Client: The target is a DUF4258 domain-containing protein: MNIRLSNHALHRANDRGIRREDIELTIREAEEIIEVKFGRKAAFRQFGDKFLVVIFEEQKDEIVVVTELKVDKERLKRYGFSRI

The starting nanobody, numbered sequentially along its chain, is: EVQVVESGGGLVQPGGSLRLSCAASGFSFSEGDIAIGWYRQAPGNQHERVAIISFDGDTMYPDSVKGRFTISRDNAKNTGYLQMNSLKSEDTAVYYCATGDEYSIFTGYDYWGQGTQVTVSS

Predicted structure:
């Protein structure tokens, strides 16, 4: 399945120094994925002492990344994941 | 209790301007990574995001309003603003302010106001 970054997600990745391969890995090898509003999902994965959270939409032939966030564990706990 | 209240809507002629305000209470824009978004909904349509400003001041607009709308914020007043210039009839909608951290805004778990009507008509 093809993973595409929206223009917003690409801009944020550049601004925050988040590598495209880490975004893709977070979706493909998520520690947990949950459903959120707007027909979107949120996935997280640990990278060192930080966590990458990726918000995405599943479309017919592709996954579109809406945005991504690099957060610490305290902030991650606020996002409704159960496997923290 | 968290509240978000929009104001500044009204009736305006095509080509006119309006400034919307978004006053928040029950939390502070200065106490976290708070973003502010403006959305609009015309009858029969889904909500459309028309502006977002992140806690660090980065802004984004869809092509439909780019160059005409400007989002800003005043953290000391716990208030966000949407300056709308060169208004067109297709801008007629109820405008909503939404606020929360970036996760909340993009996942739909942010706080929303009740909306303010903007009507552009000759």
């Amino acid at each position: 399945m093809n993973i595409r970054l929206s223009n917003h997600a690409l801009h944020r990745a550049n601004d925050r120094g988040i590598r495209r391969e880490d975004i893709e890995l977070t979706i493909r090898e998520a520690e947990e994925i949950i459903e959120v509003k707007f027909g979107r999902k949120a996935a997280f994965r640990q990278f060192g002492d930080k966590f990458l959270v990726v918000i995405f939409e599943e479309q017919k032939d592709e996954i579109v990344v809406v945005t991504e966030l690099k957060v610490d564990k305290e902030r991650l706990k606020r996002y409704g994941f159960s496997r923290i | 209790e968290v509240q978000v209240v929009e104001s500044g809507g009204g009736l305006v002629q095509p080509g006119g301007s309006l400034r919307l305000s978004c006053a928040a209470s029950g939390f502070s824009f200065s106490e976290g990574d708070i973003a502010i978004g403006w959305y609009r909904q015309a009858p029969g349509n889904q909500h459309e995001r028309v502006a977002i400003i992140s806690f660090d001041g980065d802004t984004m607009y869809p092509d439909s309003v780019k160059g005409r709308f400007t989002i800003s914020r005043d953290n000391a007043k716990n208030t966000g603003y949407l300056q709308m210039n060169s208004l067109k009839s297709e801008d007629t909608a109820v405008y909503y302010c939404a606020t929360g951290d970036e996760y909340s805004i993009f996942t739909g778990y942010d706080y929303w106001g009740q909306g303010t009507q903007v009507t552009v008509s000759s």

Consultant: Every structure and binding effect discussed here is computed rather than measured.

Client: The first mutant changes binder Tyr103 to Lys and Phe106 to Tyr, both in CDR3. Tyr103 lies against target Val53, Leu69 and Tyr79, and Phe106 against target His8, Val66 and Thr67. Is it a stronger binder?

Consultant: No, it is predicted to be weaker, so the starting design stays as our template, the best design so far. No reliable binding arrangement emerges. Placing a charged lysine among hydrophobic side chains is a plausible cause, though the edits cannot be separated.

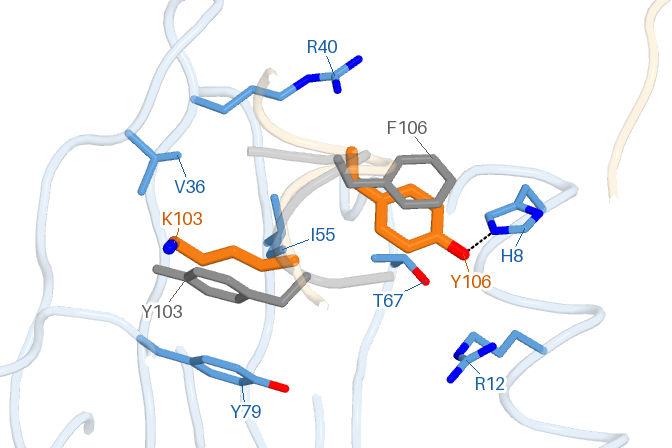
Tyr103 to Lys and Phe106 to Tyr, with old side chains gray, new ones orange, and target residues including His8, Thr67 and Tyr79 blue. The close-ups each come from a single predicted structure, whose polar contacts are dashed; a bond that most other predictions lack is treated as absent in the text.

Client: Binder Ile105 only grazes target Phe38. After Ile105 to Leu, does the nanobody bind more or less avidly?

Consultant: Apparently neither; predicted binding looks unchanged, and the template stays. Leucine grazes the same ring, so reshaping this peripheral side chain probably matters little.

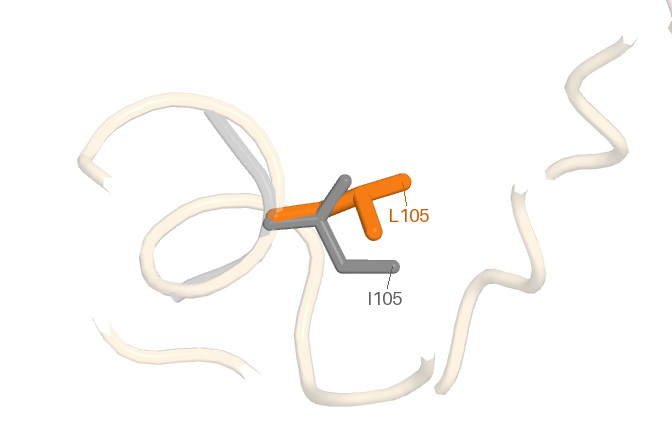
Ile105 to Leu, with no target residue near enough to draw.

Client: In CDR2, Asp58 hydrogen-bonds to target His11 and forms a salt bridge with Arg12, but sits near the target's Asp15. How does Asp58 to Ser stack up against the template?

Consultant: Ahead of it in predicted binding, so this becomes the template. Serine makes no lasting contact, while binder Glu31 gains a salt bridge to target Arg78, and binder Arg49 no longer sits close to target Arg40. Relief of like-charge repulsion may outweigh the lost bonds.

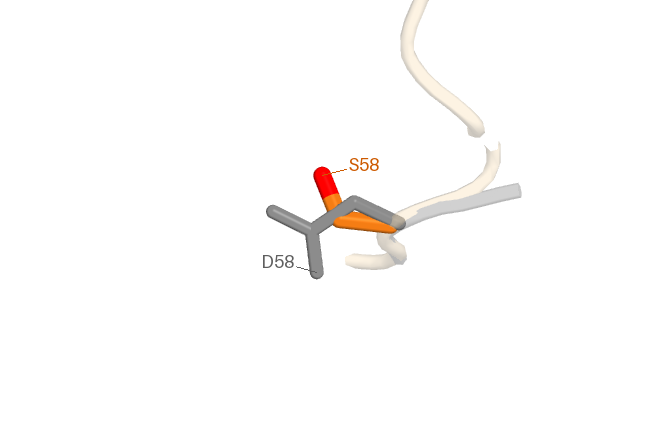
Asp58 to Ser, with the old binder laid onto the new pose.

Client: Imagine a mutant differing only by Tyr103 to Asp and Phe106 to Val. Tyr103 now also reaches target Ala42 and Ile55, while Phe106 still meets His8, Val66 and Thr67. How would its affinity compare?

Consultant: Far lower predicted affinity than the template, with no dependable bound structure. Removing both rings and putting a charge against the target's hydrophobic strands probably dismantles the core of the interface.

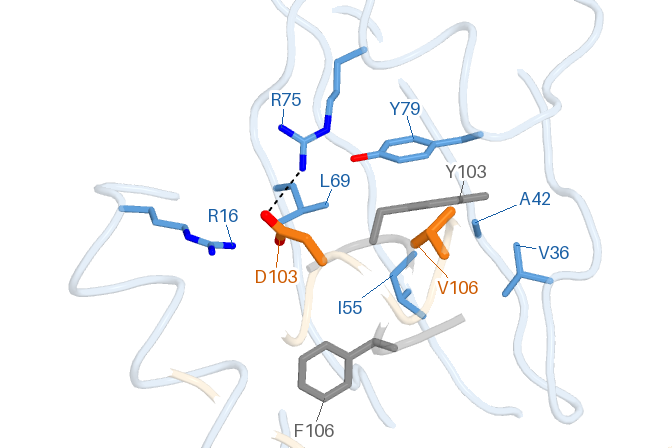
Tyr103 to Asp and Phe106 to Val, with target residues including Ala42, Ile55, Leu69 and Tyr79.

Client: Binder Met60 has no persistent contact, and Tyr109 rests on target Val36 and Lys37. Is the mutant with Met60 to Gln and Tyr109 to Gln a stronger binder?

Consultant: Yes, it is predicted to be stronger, and both edits enter the template. Gln60 has no regular partner, and Gln109 merely brushes target Val36 and Tyr79. These contacts do not explain the gain.

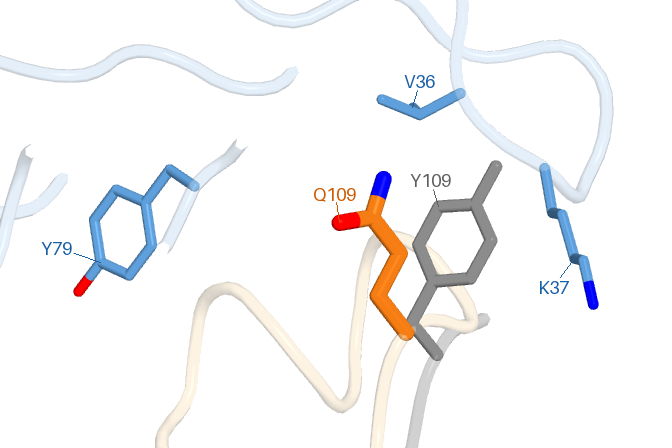
Tyr109 to Gln, with target Val36, Lys37 and Tyr79.

Client: Take Phe106 to Tyr, at the ring lying on target His8, Val66 and Thr67, and change the lightly engaged Gln109 to Tyr. Does this mutant bind more or less avidly?

Consultant: Less avidly, the prediction suggests, so neither edit is kept. Tyr106 preserves the packing and adds a hydrogen bond to target His8, while Tyr109 returns to target Val36 and Lys37. Undoing part of the previous change may be the cost, although the contacts themselves look favorable.

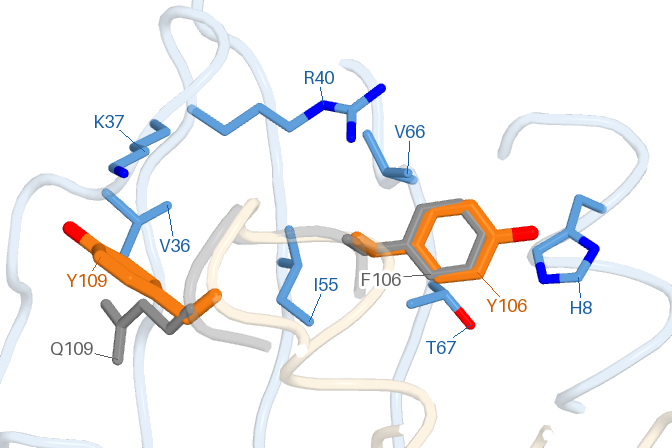
Phe106 to Tyr and Gln109 to Tyr, with target residues including His8, Val36, Lys37 and Val66.

Client: Beside Phe106 and its patch around target His8, binder Thr107 touches target Val36 and Ile55 and bonds backbone to backbone with Lys37. How does Phe106 to Trp with Thr107 to Trp compare with the template?

Consultant: Far behind it in predicted binding. The nanobody finds no convincing placement, perhaps because adjacent tryptophans are too bulky where the loop runs so close to the target.

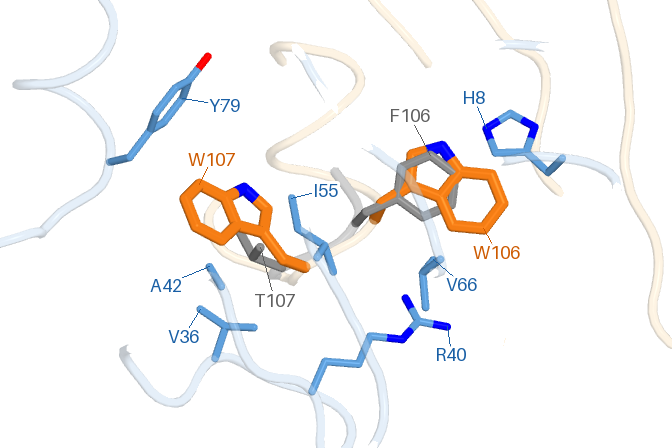
Phe106 to Trp and Thr107 to Trp, with target residues including His8, Val36, Ile55 and Val66.

Client: In CDR1, Phe27 leans on target Arg78. If the only edit were Phe27 to Glu, how would affinity compare?

Consultant: It is expected to be lower than the template's. Glu27 hardly reaches Arg78, and the salt bridges from binder Glu31 to target Arg78 and binder Asp33 to target Arg75 disappear. The ring may help position this loop, a job an extra acid cannot do.

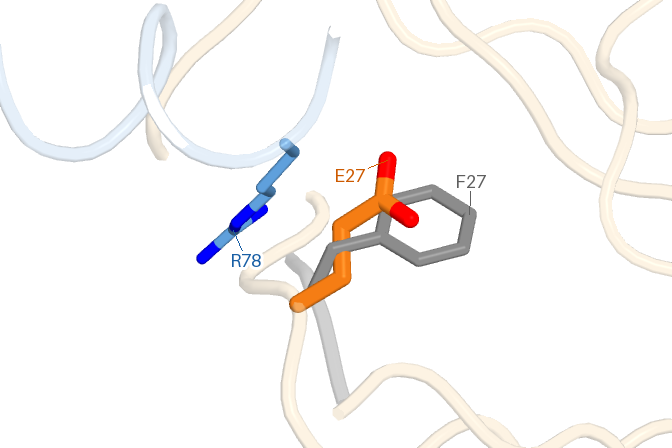
Phe27 to Glu, with target Arg78.

Client: Binder Asp33 forms salt bridges with target Arg16 and Arg75. Does Asp33 to Trp make a stronger binder?

Consultant: No, a weaker one by prediction. Tryptophan lies against Arg75 but cannot pair with its charge, and binder Glu31 loses its bridge to target Arg78. This arginine-rich surface seems to prefer an acid here.

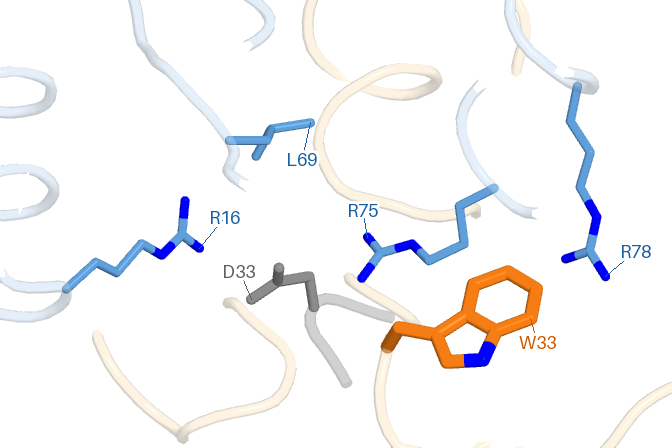
Asp33 to Trp, with target Arg16, Leu69, Arg75 and Arg78.

Client: Binder Asp101 pairs with target Arg75 and Arg78 and hydrogen-bonds to Tyr79. Binder Tyr103 covers target Ala42, Val53, Ile55 and Tyr79. After Asp101 to Arg and Tyr103 to Lys, is binding more or less avid?

Consultant: Much less avid, the modelling suggests, and no trustworthy complex forms. The new positive charges would face arginines and a hydrophobic patch, so both edits could contribute.

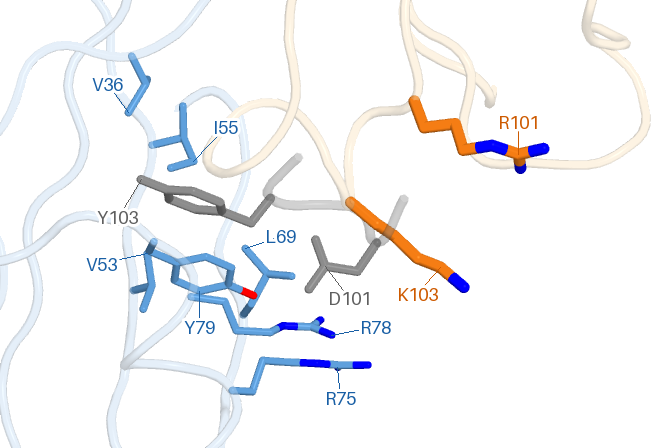
Asp101 to Arg and Tyr103 to Lys, with target residues including Val53, Arg75, Arg78 and Tyr79.

Client: Binder Phe55 just skims target Arg12, and binder Gly108 skims Lys37 and Phe38. How does Phe55 to Arg with Gly108 to Asp stack up?

Consultant: Far behind the template in computed binding, with no settled arrangement to inspect. Arg55 might repel target Arg12, or CDR3 might need glycine's small size and flexibility. The faint original contacts cannot tell us which.

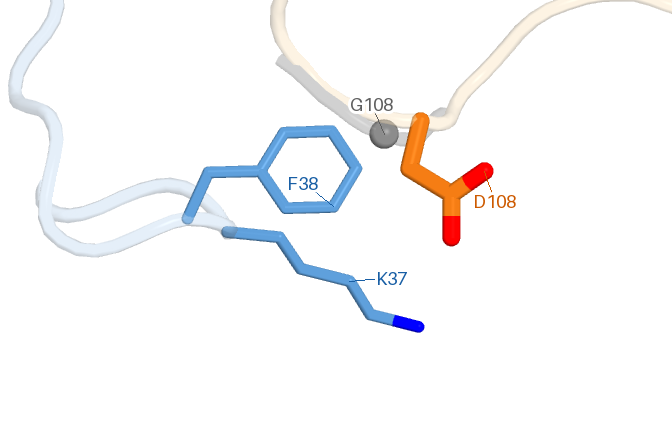
Gly108 to Asp, with target Lys37 and Phe38.

Client: Picture Glu31 to Asp with Tyr103 to Trp. Glu31 bridges to target Arg78, while Tyr103 supplements its packing with a hydrogen bond to the backbone of target Tyr79. How would affinity compare?

Consultant: Lower than the template's, as modelled. Trp103 extends to target Leu69 and Phe81 but lacks that hydrogen bond, and Asp31 trades the bridge for a backbone hydrogen bond with target Arg75. Binder Asp33 and Asp101 both lose their bridges to Arg75, so the wider packing may come at the expense of polar pairing.

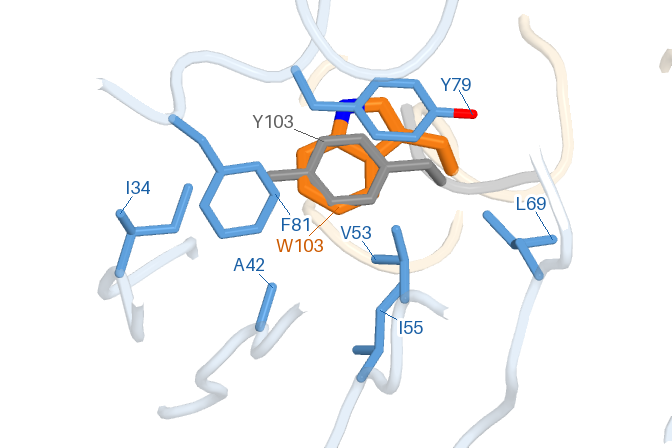
Tyr103 to Trp, with target residues including Val53, Ile55, Leu69, Tyr79 and Phe81.

Client: Return to binder Ile105, in glancing contact with target Phe38. Is the Ile105 to Phe mutant stronger?

Consultant: No, it is predicted to bind about as well, and the template keeps isoleucine. The new ring scarcely engages Phe38, which suggests a tolerant position. Binder Asp33 loses its bridge to target Arg75 without evident cost.

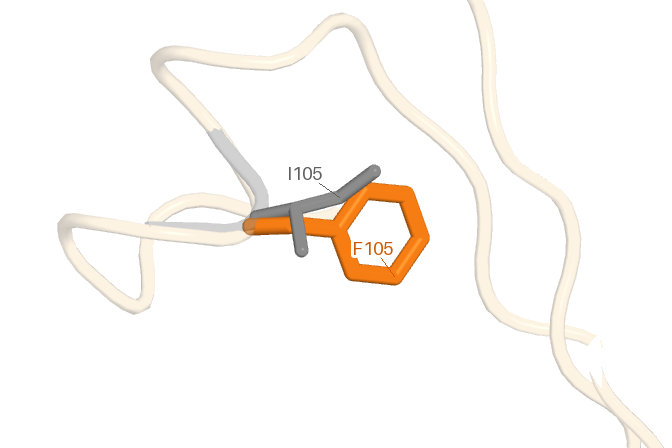
Ile105 to Phe, with no target residue close enough to show.

Client: Binder Phe55 sits at the fringe of target Arg12, and Tyr103 on the hydrophobic patch around target Val53. After Phe55 to Glu and Tyr103 to Val, does it bind more or less avidly?

Consultant: Less avidly, going by the prediction. The nanobody shifts, with Val103 still on the patch. Glu55 gains a salt bridge to target Arg16 while binder Glu102 loses its own, and binder Phe106 leaves target His8. Valine may be too short to hold the original arrangement, though either edit could drive the shift.

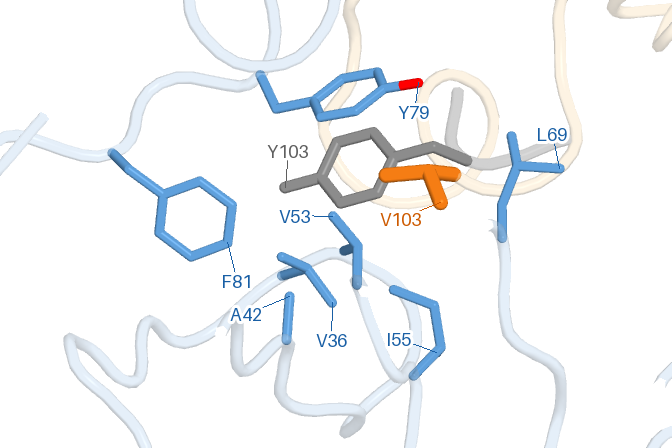
Tyr103 to Val, with target residues including Val53, Ile55, Leu69 and Tyr79.

Client: Binder Phe27 and Glu31 both engage target Arg78, by packing and by charge respectively. Where does Phe27 to Asp with Glu31 to Tyr stand against the template?

Consultant: Far behind it on predicted binding. Neither new residue keeps hold of the target, and binder Asp33 loses its bridge to target Arg16. CDR1 has probably lost much of its grip.

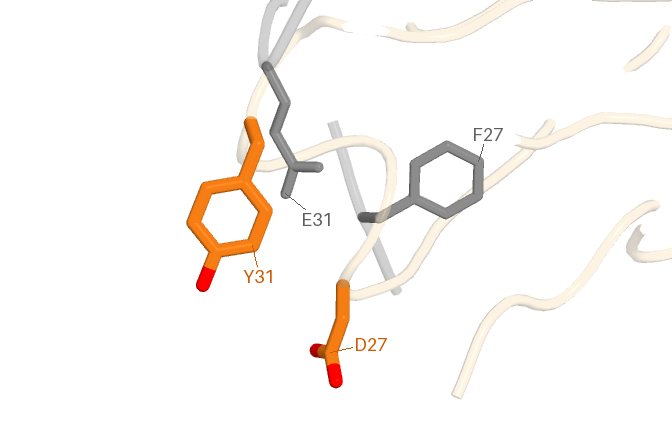
Phe27 to Asp and Glu31 to Tyr, with the old binder laid onto the new pose.

Client: Suppose the edits are Glu102 to Trp and Tyr103 to Leu. Glu102 bridges target Arg12 and Arg16 and hydrogen-bonds to His8 and Thr67, while Tyr103 occupies its hydrophobic patch. How would affinity compare?

Consultant: Predicted affinity is far lower than the template's, and the bound position becomes uncertain. Losing a charged network and the neighboring tyrosine together is the likely reason, though neither edit is isolated.

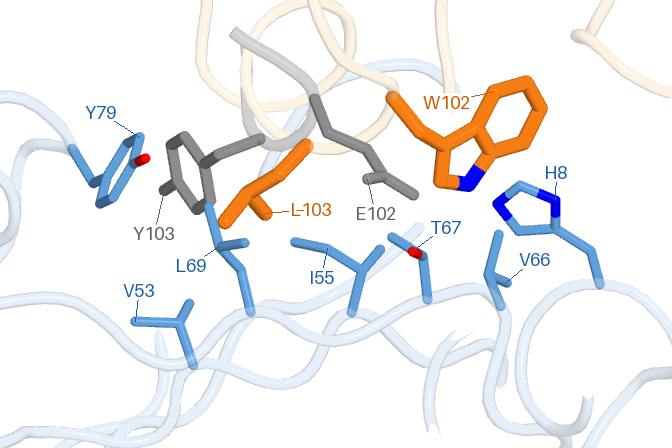
Glu102 to Trp and Tyr103 to Leu, with target residues including His8, Val53, Thr67 and Tyr79.

Client: Binder Phe106 rests on target His8, Val66 and Thr67, while binder Asp110 has no stable target partner. Is Phe106 to Tyr with Asp110 to Ala stronger?

Consultant: Yes, stronger in the prediction, and both edits join the template. Tyr106 adds a hydrogen bond to target His8, and Ala110 stays unengaged. Binder Ser54 and Asp56 pick up target Arg12, and binder Tyr39 meets target Phe38, though binder Glu31 loses its bridge. Tyr106 made the same bond in a mutant that fared worse, so the gain probably depends on the accompanying residues.

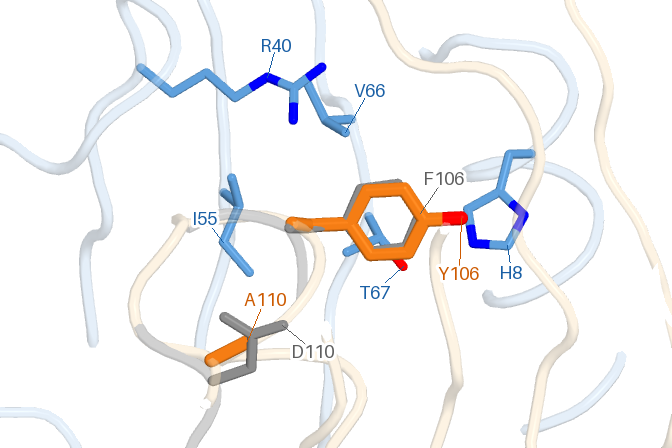
Phe106 to Tyr and Asp110 to Ala, with target residues including His8, Arg40, Val66 and Thr67.

Client: Which design is best overall?

Consultant: That last mutant, carrying Asp58 to Ser, Met60 to Gln, Phe106 to Tyr, Tyr109 to Gln and Asp110 to Ala. It is predicted to bind far better than the start, with moderate confidence in its interface. Its sequence is: EVQVVESGGGLVQPGGSLRLSCAASGFSFSEGDIAIGWYRQAPGNQHERVAIISFDGSTQYPDSVKGRFTISRDNAKNTGYLQMNSLKSEDTAVYYCATGDEYSIYTGQAYWGQGTQVTVSS

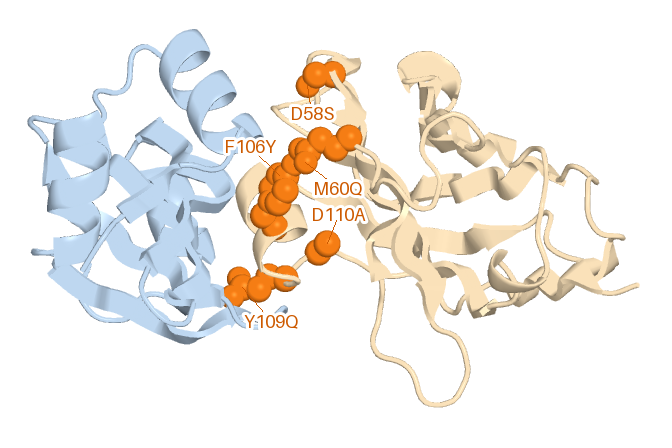
The final complex, with the target pale blue, the binder pale orange and side chains that differ from the start as orange spheres.

Client: What does this target want from a binder?

Consultant: The predictions favor an aromatic CDR3 core flanked by acids. Binder Tyr103 covers the target's hydrophobic strands and bonds to its Tyr79 backbone. Phe or Tyr suits position 106, against target His8, and compact Thr107 pairs with the backbone of target Lys37. Binder Asp33 and Asp101 meet target Arg75, Glu102 meets target Arg12 and Arg16, and Phe27 appears to support CDR1.

They also favor neutral serine over aspartate at binder position 58, probably because target Asp15 is nearby. Position 105 accepts Ile, Leu or Phe, while Gln60, Gln109 and Ala110 are supported only as parts of paired edits. They disfavor acids at 27 and tryptophan at 33. On the evidence of paired edits, they also warn against replacing Tyr103 or Gly108, giving up the acids at 101 and 102, or crowding 106 and 107 with tryptophans.